A glutamate on a helix, close to the chain's N-terminus in space, marked the centre of this site on a bacterial plasmid maintenance system killer protein. The binder was a 116-residue nanobody. All structures were computed rather than measured, as was every verdict on whether an edit helped or hurt binding.

Target sequence: MIGGFRHKGLDEIHRTGKSRRIGAGHIRKCVRILQLLEAAEQPDDMNIAGFRLHGLQGNPKRWSVRVTGNYRITFGWLGENAWDVDLEDYH

Starting nanobody: QLQLVESGGGLVQAGGSMRLSCAASGTISGLYLGWHRQAPGKQRELVAKIYNRKTGYDDSVKGRFTISRDNTKNTVYLQMNSLKVEDTAVYYCAAFELSDDGTYYWGQGTQVTVSS

Backbone model:
């Protein structure tokens, strides 16, 4: 499950299903990724066709899934929960 | 198209208990389910969530509120104990299917008012 967010727009989607902080071309994919992340028990559960799940270098360990274009949702993991869920532009 | 109807709200004194129910028009097995609330002048906030055997709670209600479900009755519950005046809000039931297009279903809400 999701334990917390870095990105306010993702937090708004999580709370309400909508956000004005996220471009209209990304909203549906962000909603879908967050829904599946809520159901995930481990990071590898996000290994879904089209998501391009991969681990990021660094400490603490983080993972990335593709939204659309250069945008990614990134997250950490502790116990059974995703933490510090963020929306990043990888140019 | 899933429909959700909340019930069980009303007036309760601080320190009291209340149980909310959310009846679904179809099977809730395999759904992600949640309770949200919106106090006057505040943003809607997630209060409690359940998927399979896993539950999660907002820190403001942890240890006081319990989400549960009965798949045979297609009903999700929110048990609210040790109620505080700040728990006063409209409470909404929400659901989505993981195997669907990700549509988020909302109930119409039920008012909970906690008096001192």
């Amino acid at each position: 499950m999701i334990g917390g967010f870095r990105h306010k727009g993702l937090d708004e989607i999580h709370r309400t299903g909508k956000s004005r902080r996220i471009g209209a071309g990304h909203i549906r994919k962000c909603v879908r990724i967050l829904q599946l992340l809520e159901a995930a028990e481990q990071p590898d559960d996000m290994n879904i066709a089209g998501f391009r799940l991969h681990g990021l270098q660094g400490n603490p360990k983080r993972w990335s899934v593709r939204v659309t274009g250069n945008y990614r949702i990134t997250f950490g993991w502790l116990g059974e929960n995703a933490w510090d869920v963020d929306l990043e532009d990888y140019h | 198209q899933l429909q959700l109807v909340e019930s069980g709200g009303g007036l309760v004194q601080a320190g009291g208990s209340m149980r909310l129910s959310c009846a679904a028009s179809g099977t809730i097995s395999g759904l992600y389910l949640g309770w949200h609330r919106q106090a006057p002048g505040k943003q809607r906030e997630l209060v409690a969530k359940i998927y399979n055997r896993k539950t999660g709670y907002d820190d403001s209600v942890k240890g006081r509120f319990t989400i549960s479900r009965d798949n045979t009755k297609n009903t999700v519950y929110l048990q609210m104990n040790s109620l505080k005046v700040e728990d006063t809000a409209v409470y909404y039931c929400a659901a989505f299917e993981l195997s669907d297009d990700g549509t988020y279903y909302w109930g119409q809400g039920t008012q909970v008012t906690v008096s001192s």

Numbering runs sequentially along each chain, without an antibody scheme. The glutamate, target E38, began in a salt bridge with binder K49 and a hydrogen bond with binder Y32. The nanobody's CDR3 loop lay along the same helix, at target R32, Q35, L36 and A39. CDR2 reached target M1 and I2, while the framework met target H14 and R15. At each step, a script edited the current lead, meaning the best design up to that point.

## Step 1: K49E

For K49E, predicted binding to the target was far lower. In CDR2, the lysine had paired with target E38, rested against target M1 and hydrogen-bonded to the backbone of target I2. With glutamate, the nanobody could not be placed reliably. The charge reversal probably turned attraction to target E38 into repulsion, besides removing a hydrogen-bond donor. The edit was dropped.

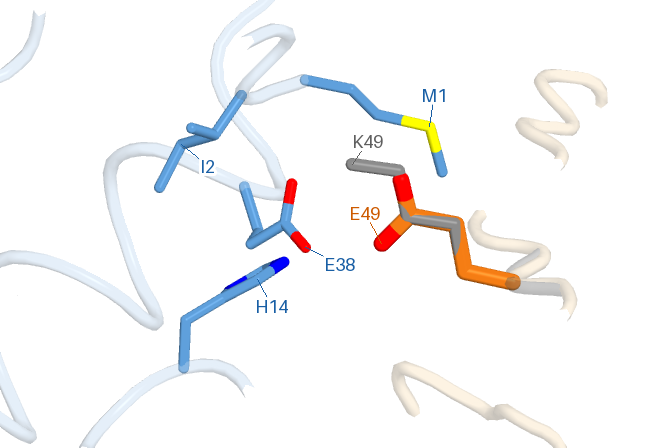
K49E laid onto the earlier pose, with the old side chain gray, the new one orange, and target M1, I2, H14 and E38 blue. In every panel, a dashed line is a polar contact in that particular model; the text follows the consensus of the predictions, so the two can differ.

## Step 2: G56A

With G56A, the binder was predicted to bind the target more readily. This CDR2 position only grazed target M1 before and after, so its own contacts did not explain the gain. Elsewhere, binder K54 gained a salt bridge to target E80, and binder Y104 settled against target G17 and V31. Alanine restricts the backbone more than glycine and may have steadied the pose. This variant became the current lead.

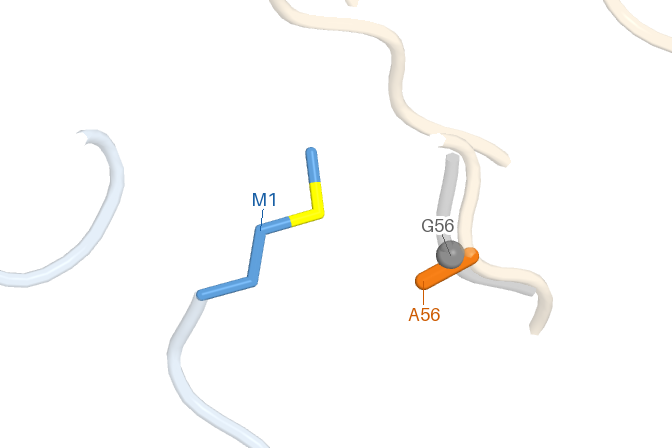
G56A beside target M1.

## Step 3: A56F/L98I/T103H

The computed binding outlook for A56F/L98I/T103H was negative. The new phenylalanine reached target G3, N81 and W83. In CDR3, however, I98 kept only the contact with target A39, losing target L36 and a backbone hydrogen bond to target R32. Binder H103, like the threonine, merely brushed target Q35.

Binder D100 also lost its backbone bond to target R32, and binder Y104 left target V31 and Q35. A loosened CDR3 may have outweighed the new packing, though no single edit could be blamed. The current lead stood.

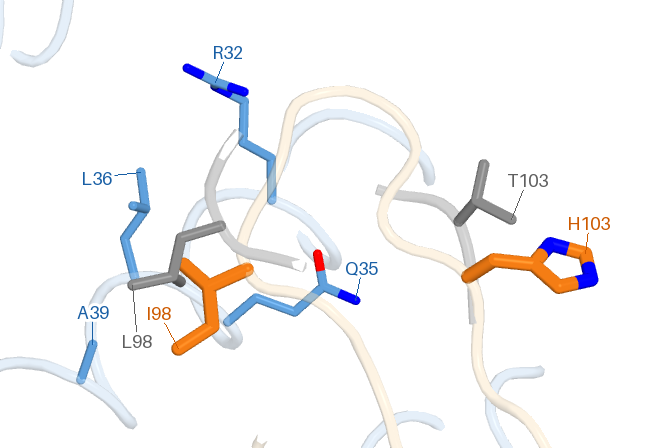
L98I and T103H with target R32, Q35, L36 and A39.

## Step 4: Y32R/T55M/D101R

According to the structural model, Y32R/T55M/D101R greatly decreased binding. No dependable arrangement of the complex emerged. Binder Y32, in CDR1, had hydrogen-bonded to target E38, while binder T55 had hardly reached target M1. Binder D101, in CDR3, had formed a salt bridge with target R28, so arginine there plausibly introduced repulsion, although the edits were not separated. None was kept.

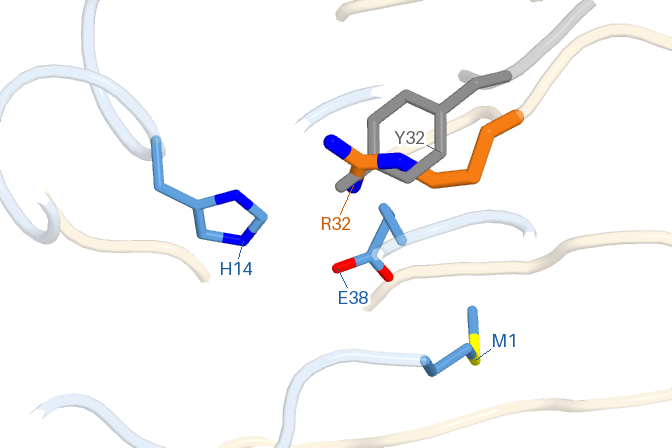
Binder edit Y32R with target M1, H14 and E38.

## Step 5: Y32F/E97R/L98I

When Y32F/E97R/L98I was modeled, the complex was stabilized. Lacking tyrosine's hydroxyl, binder F32 gave up the hydrogen bond to target E38, but its ring lay against both that residue and target M1. Binder position 97, in CDR3, went from skimming target R32 to having no lasting contact. Binder I98 lost target L36 but kept target A39 and, this time, the backbone bond to target R32.

The more hydrophobic ring may have suited the methionine, but the credit belonged to the set. All three edits entered the current lead.

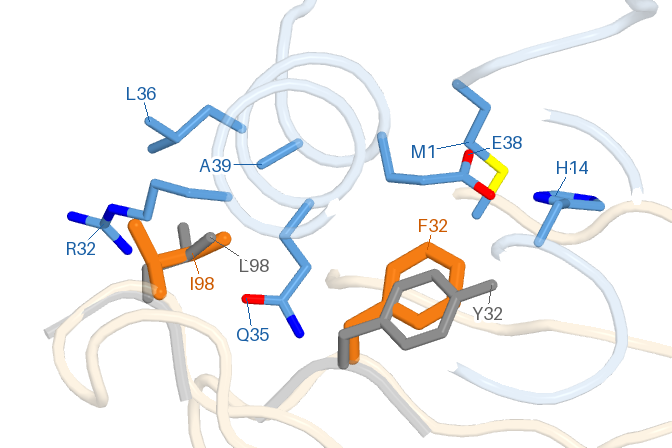
L98I and Y32F with target M1, R32, L36, E38 and A39.

## Step 6: N52E/A56F/D101N

For N52E/A56F/D101N, predicted binding was higher. Where alanine had only grazed target M1, binder F56 covered target G3, N81 and W83. Glycine leaves backbone exposed, which can make a good seat for a flat ring. Binder N101 traded the salt bridge with target R28 for a hydrogen bond to target R32. Binder E52, in CDR2, approached the similarly charged target E41, normally a liability.

Elsewhere, binder H36 moved its hydrogen bond from the backbone of target R15 to that of target H14. Binder K49 also bonded to target H14, binder I98 met target Q35, and binder K54 lost its bridge to target E80. The ring was a plausible contributor, though not isolated here. All three edits were carried forward.

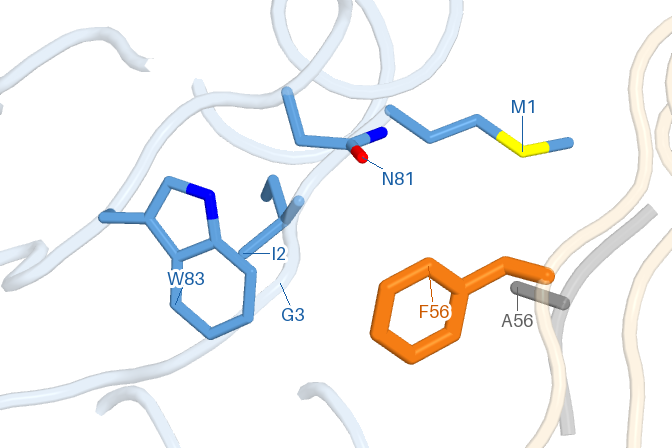
A56F with target M1, I2, G3, N81 and W83.

## Step 7: T55D/F56Y/G102T

With T55D/F56Y/G102T, the binder was expected to bind much less readily. Binder Y56 hydrogen-bonded to the backbone of target G3 but lost target W83, while binder D55 stayed at the fringe of target M1. In CDR3, T102 leaned on target R32 in place of glycine's backbone bond to target Q35. Binder H36 lost its bond to target H14, and binder I98 left target Q35. The cost may have been spread over several regions, and the set was discarded.

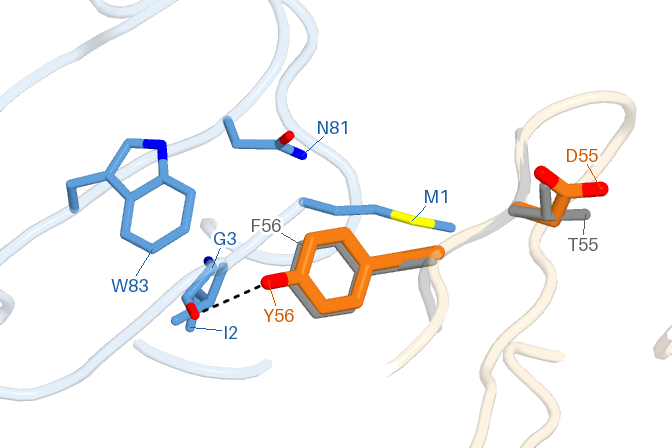
F56Y and T55D with target M1, G3, N81 and W83.

## Step 8: K54Y

The predicted binding outlook for K54Y was strongly negative. This CDR2 lysine had lain against target M1 and E41, and the variant had no trustworthy placement. A rigid ring may have fitted poorly where a flexible chain had been, and the edit removed a positive charge from an acidic neighborhood. The lysine stayed.

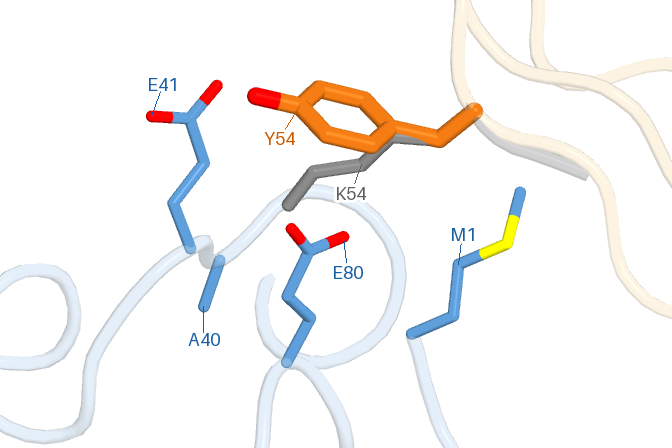
K54Y laid onto the earlier pose, with target M1, A40, E41 and E80.

## Step 9: F56Y

In the structural model, F56Y alone sharply decreased binding. Tyrosine again bonded to the backbone of target G3, but no longer lay against target N81 or W83. Binder F32 left target M1, and binder H36 and K49 both lost their bonds to target H14. Accommodating the hydroxyl apparently shifted the interface, so the new hydrogen bond came at the expense of existing contacts. Phenylalanine was retained.

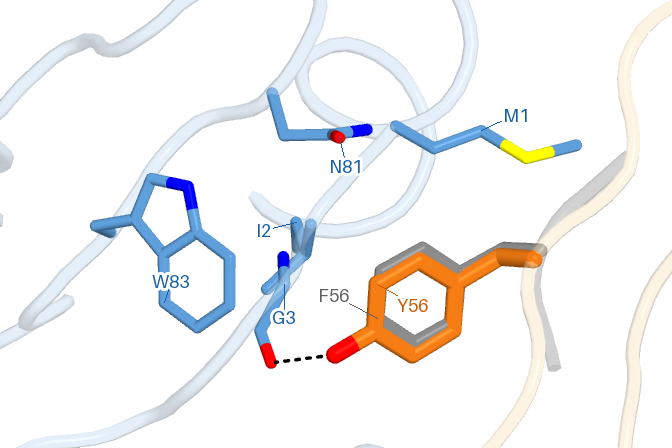
F56Y with target M1, I2, G3, N81 and W83.

## Step 10: F56V/T103H/Y104K

When F56V/T103H/Y104K was modeled, the complex was severely destabilized. Its geometry was too uncertain to read. Binder T103 had been peripheral, but the other edits removed the ring on target G3, N81 and W83 and the CDR3 ring on target G17, V31 and Q35. Lost aromatic packing was a likely cause, and the current lead was unchanged.

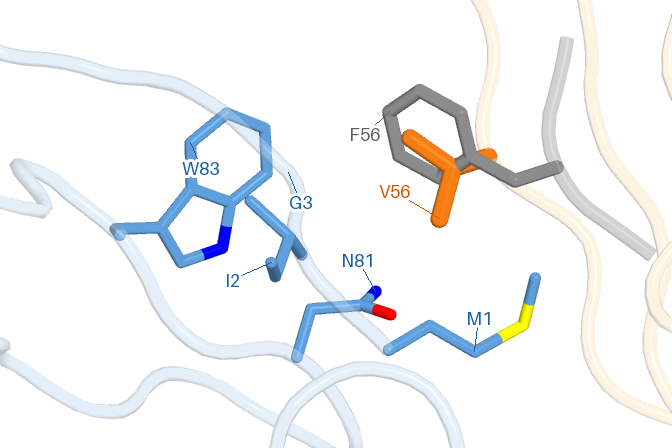
F56V near target G3, N81 and W83.

## Step 11: F56Y/N101D/Y104R

For F56Y/N101D/Y104R, computed binding was far lower. No reliable complex was found. F56Y had been costly alone and could have sufficed. The effects of restoring aspartate where binder N101 had bonded to target R32, or of putting arginine by the hydrophobic target V31, could not be separated from it. The edits were set aside.

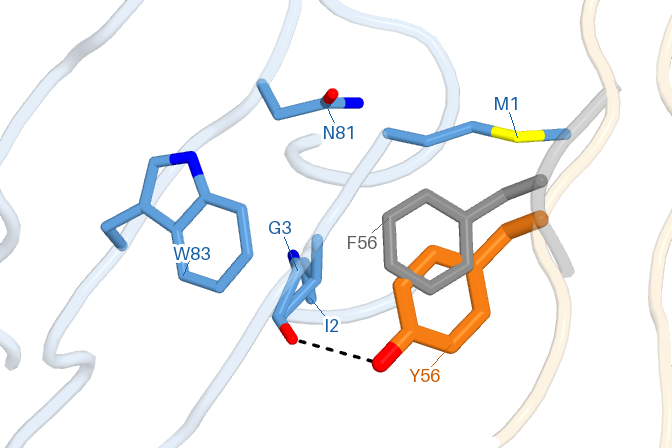
F56Y near target G3, N81 and W83.

## Step 12: K54Q

With K54Q, the binder was predicted to bind less readily, though the drop was smaller than with tyrosine. Glutamine kept contact with target M1 but lost target E41. Binder E52 also moved away from target E41, and binder H36 lost its bond to target H14. Together, the two substitutions suggested that a flexible chain did part of lysine's job, while its charge or reach did the rest. Lysine was kept.

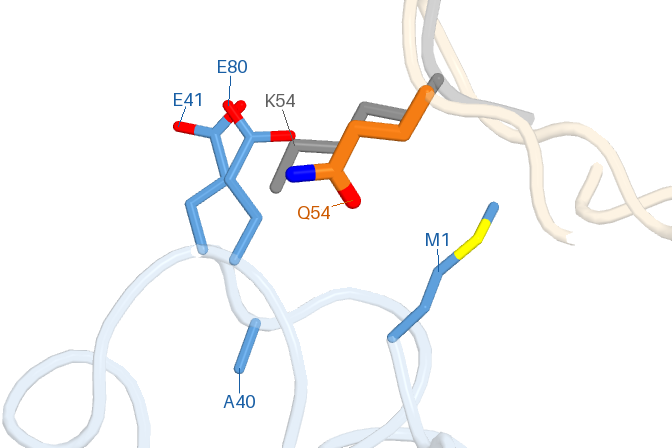
K54Q with target M1, A40, E41 and E80.

## Step 13: F56W

The modeled binding outlook for F56W was strongly negative. Despite its size, tryptophan only skimmed target M1, I2 and G3, abandoning target N81 and W83. Binder Q43 gained a hydrogen bond to target R15, but binder F32 lost target M1 and binder H36 lost its bond to target H14. The double ring was probably too bulky for phenylalanine's seat, and it was not adopted.

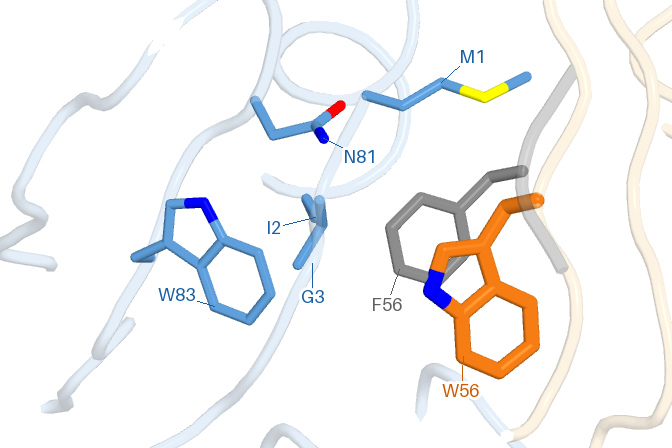
F56W with target M1, I2, G3, N81 and W83.

## Step 14: Y51W/F56T/N101Q

According to the model, Y51W/F56T/N101Q greatly decreased binding. The new contacts could not be established. The edits enlarged the CDR2 ring resting on target A39, removed the ring beside target W83, and lengthened the amide bonded to target R32. Any of these might have disturbed the fit, and none was carried forward.

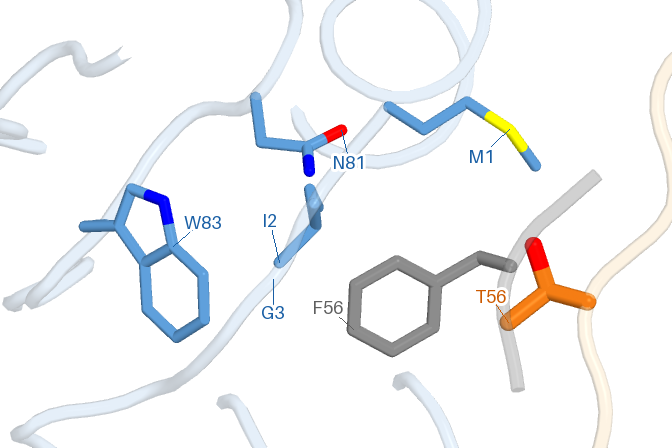
F56T near target G3, N81 and W83.

## Step 15: F56N

When F56N was modeled, the complex was strongly destabilized. Asparagine lost the packing on target G3, N81 and W83 and just brushed target M1. Binder H36 returned to the backbone of target R15, and binder K49 lost its bond to target H14. This reversed part of the rearrangement in step 6, suggesting that phenylalanine had helped position the wider interface in a way a small polar residue could not. The current lead stood.

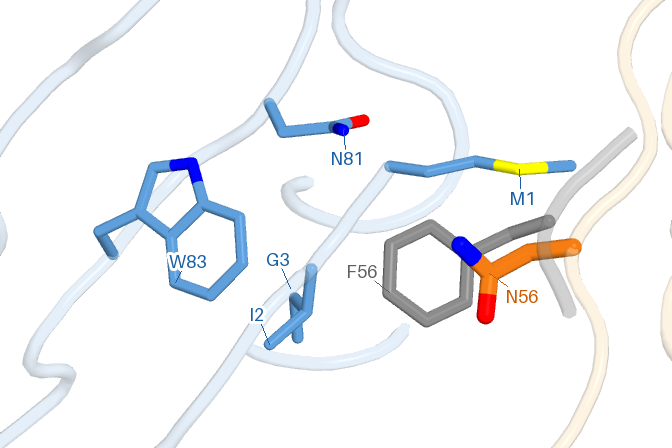
F56N with target M1, I2, G3, N81 and W83.

## Step 16: F56S/F96T/T103K

For F56S/F96T/T103K, predicted binding was much lower. The nanobody had no well-defined position. Binder F96, in CDR3, had lain across target Q35 and E38, whereas binder T103 had scarcely met the target. Exchanging both phenylalanines for small polar residues probably removed too much packing, although their shares remained unknown. The set was dropped.

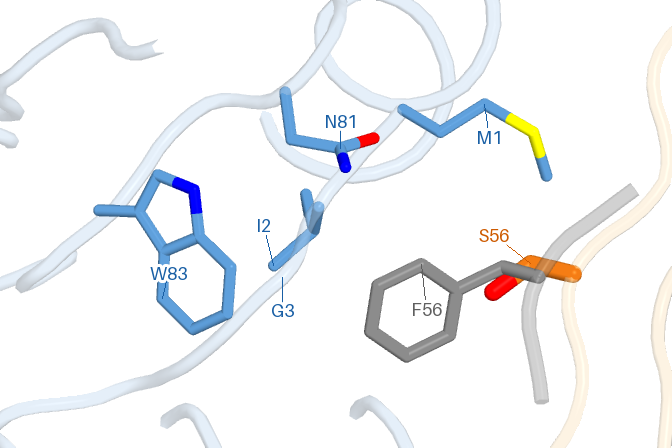
F56S near target G3, N81 and W83.

## Step 17: F32R

With F32R, the binder was expected to bind far less readily. The CDR1 ring had nestled against target M1, E38 and A39, and its replacement left no credible arrangement. Arginine might seem a natural partner for target E38, but binder K49 already filled that role. As step 4 had hinted, this position seemed to need a ring more than another positive charge. Phenylalanine stayed.

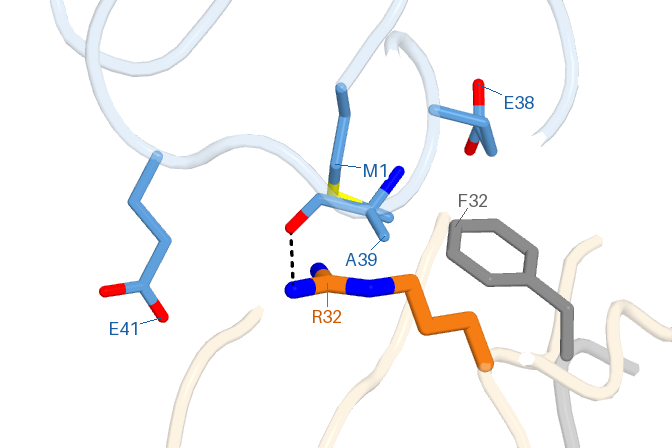
Binder edit F32R with target M1, E38, A39 and E41.

## Step 18: F32N/Y51F/Y104N

The computed binding outlook for F32N/Y51F/Y104N was strongly negative. No contacts could be assigned with confidence. Y51F preserved a ring at the position facing target A39, while the asparagines replaced rings that had covered target M1 and E38 and target G17, V31 and Q35. Those losses were the likelier causes, though neither was isolated. The edits were not kept.

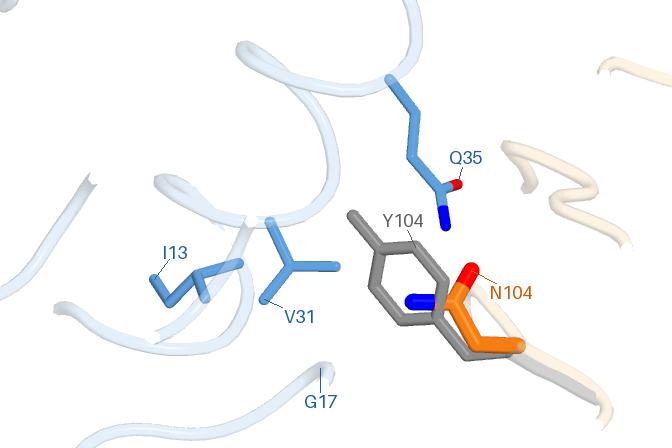
Y104N laid onto the earlier pose, with target I13, G17, V31 and Q35.

## The resulting design

The best design overall came from step 6 and differed from the start by Y32F/N52E/G56F/E97R/L98I/D101N. It was predicted to bind far better than the starting nanobody, with a confidently modeled interface.

Final nanobody: QLQLVESGGGLVQAGGSMRLSCAASGTISGLFLGWHRQAPGKQRELVAKIYERKTFYDDSVKGRFTISRDNTKNTVYLQMNSLKVEDTAVYYCAAFRISDNGTYYWGQGTQVTVSS

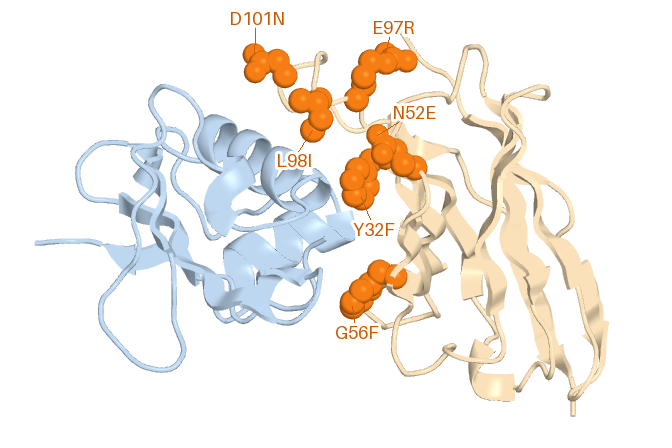
The whole final complex, with the target pale blue, the binder pale orange, and side chains that differ from the start as orange spheres.

## What the target wants

At the centre, the predictions favored lysine at binder position 49 to pair with target E38, and an aromatic ring at binder position 32 against target M1, E38 and A39. At binder position 56, they favored phenylalanine over target G3, N81 and W83, where tyrosine, tryptophan and asparagine each did far worse. At binder position 54, they preferred a flexible, positive lysine beside target M1 and E41.

In CDR3, binder F96, I98 and Y104 surrounded target Q35, binder G102 bonded to it through the backbone, and binder N101 bonded to target R32. Large hydrophobic side chains and preserved hydrogen bonds appeared to suit this helix, though these positions were only edited in combination. The framework contacts with target H14, R15 and T16 were never directly tested.

The predictions argued against an acid at binder position 49, arginine at 32, tyrosine or glutamine at 54, and small or charged replacements for the interface rings. They also favored keeping a well-seated ring over gaining a hydrogen bond that displaced it.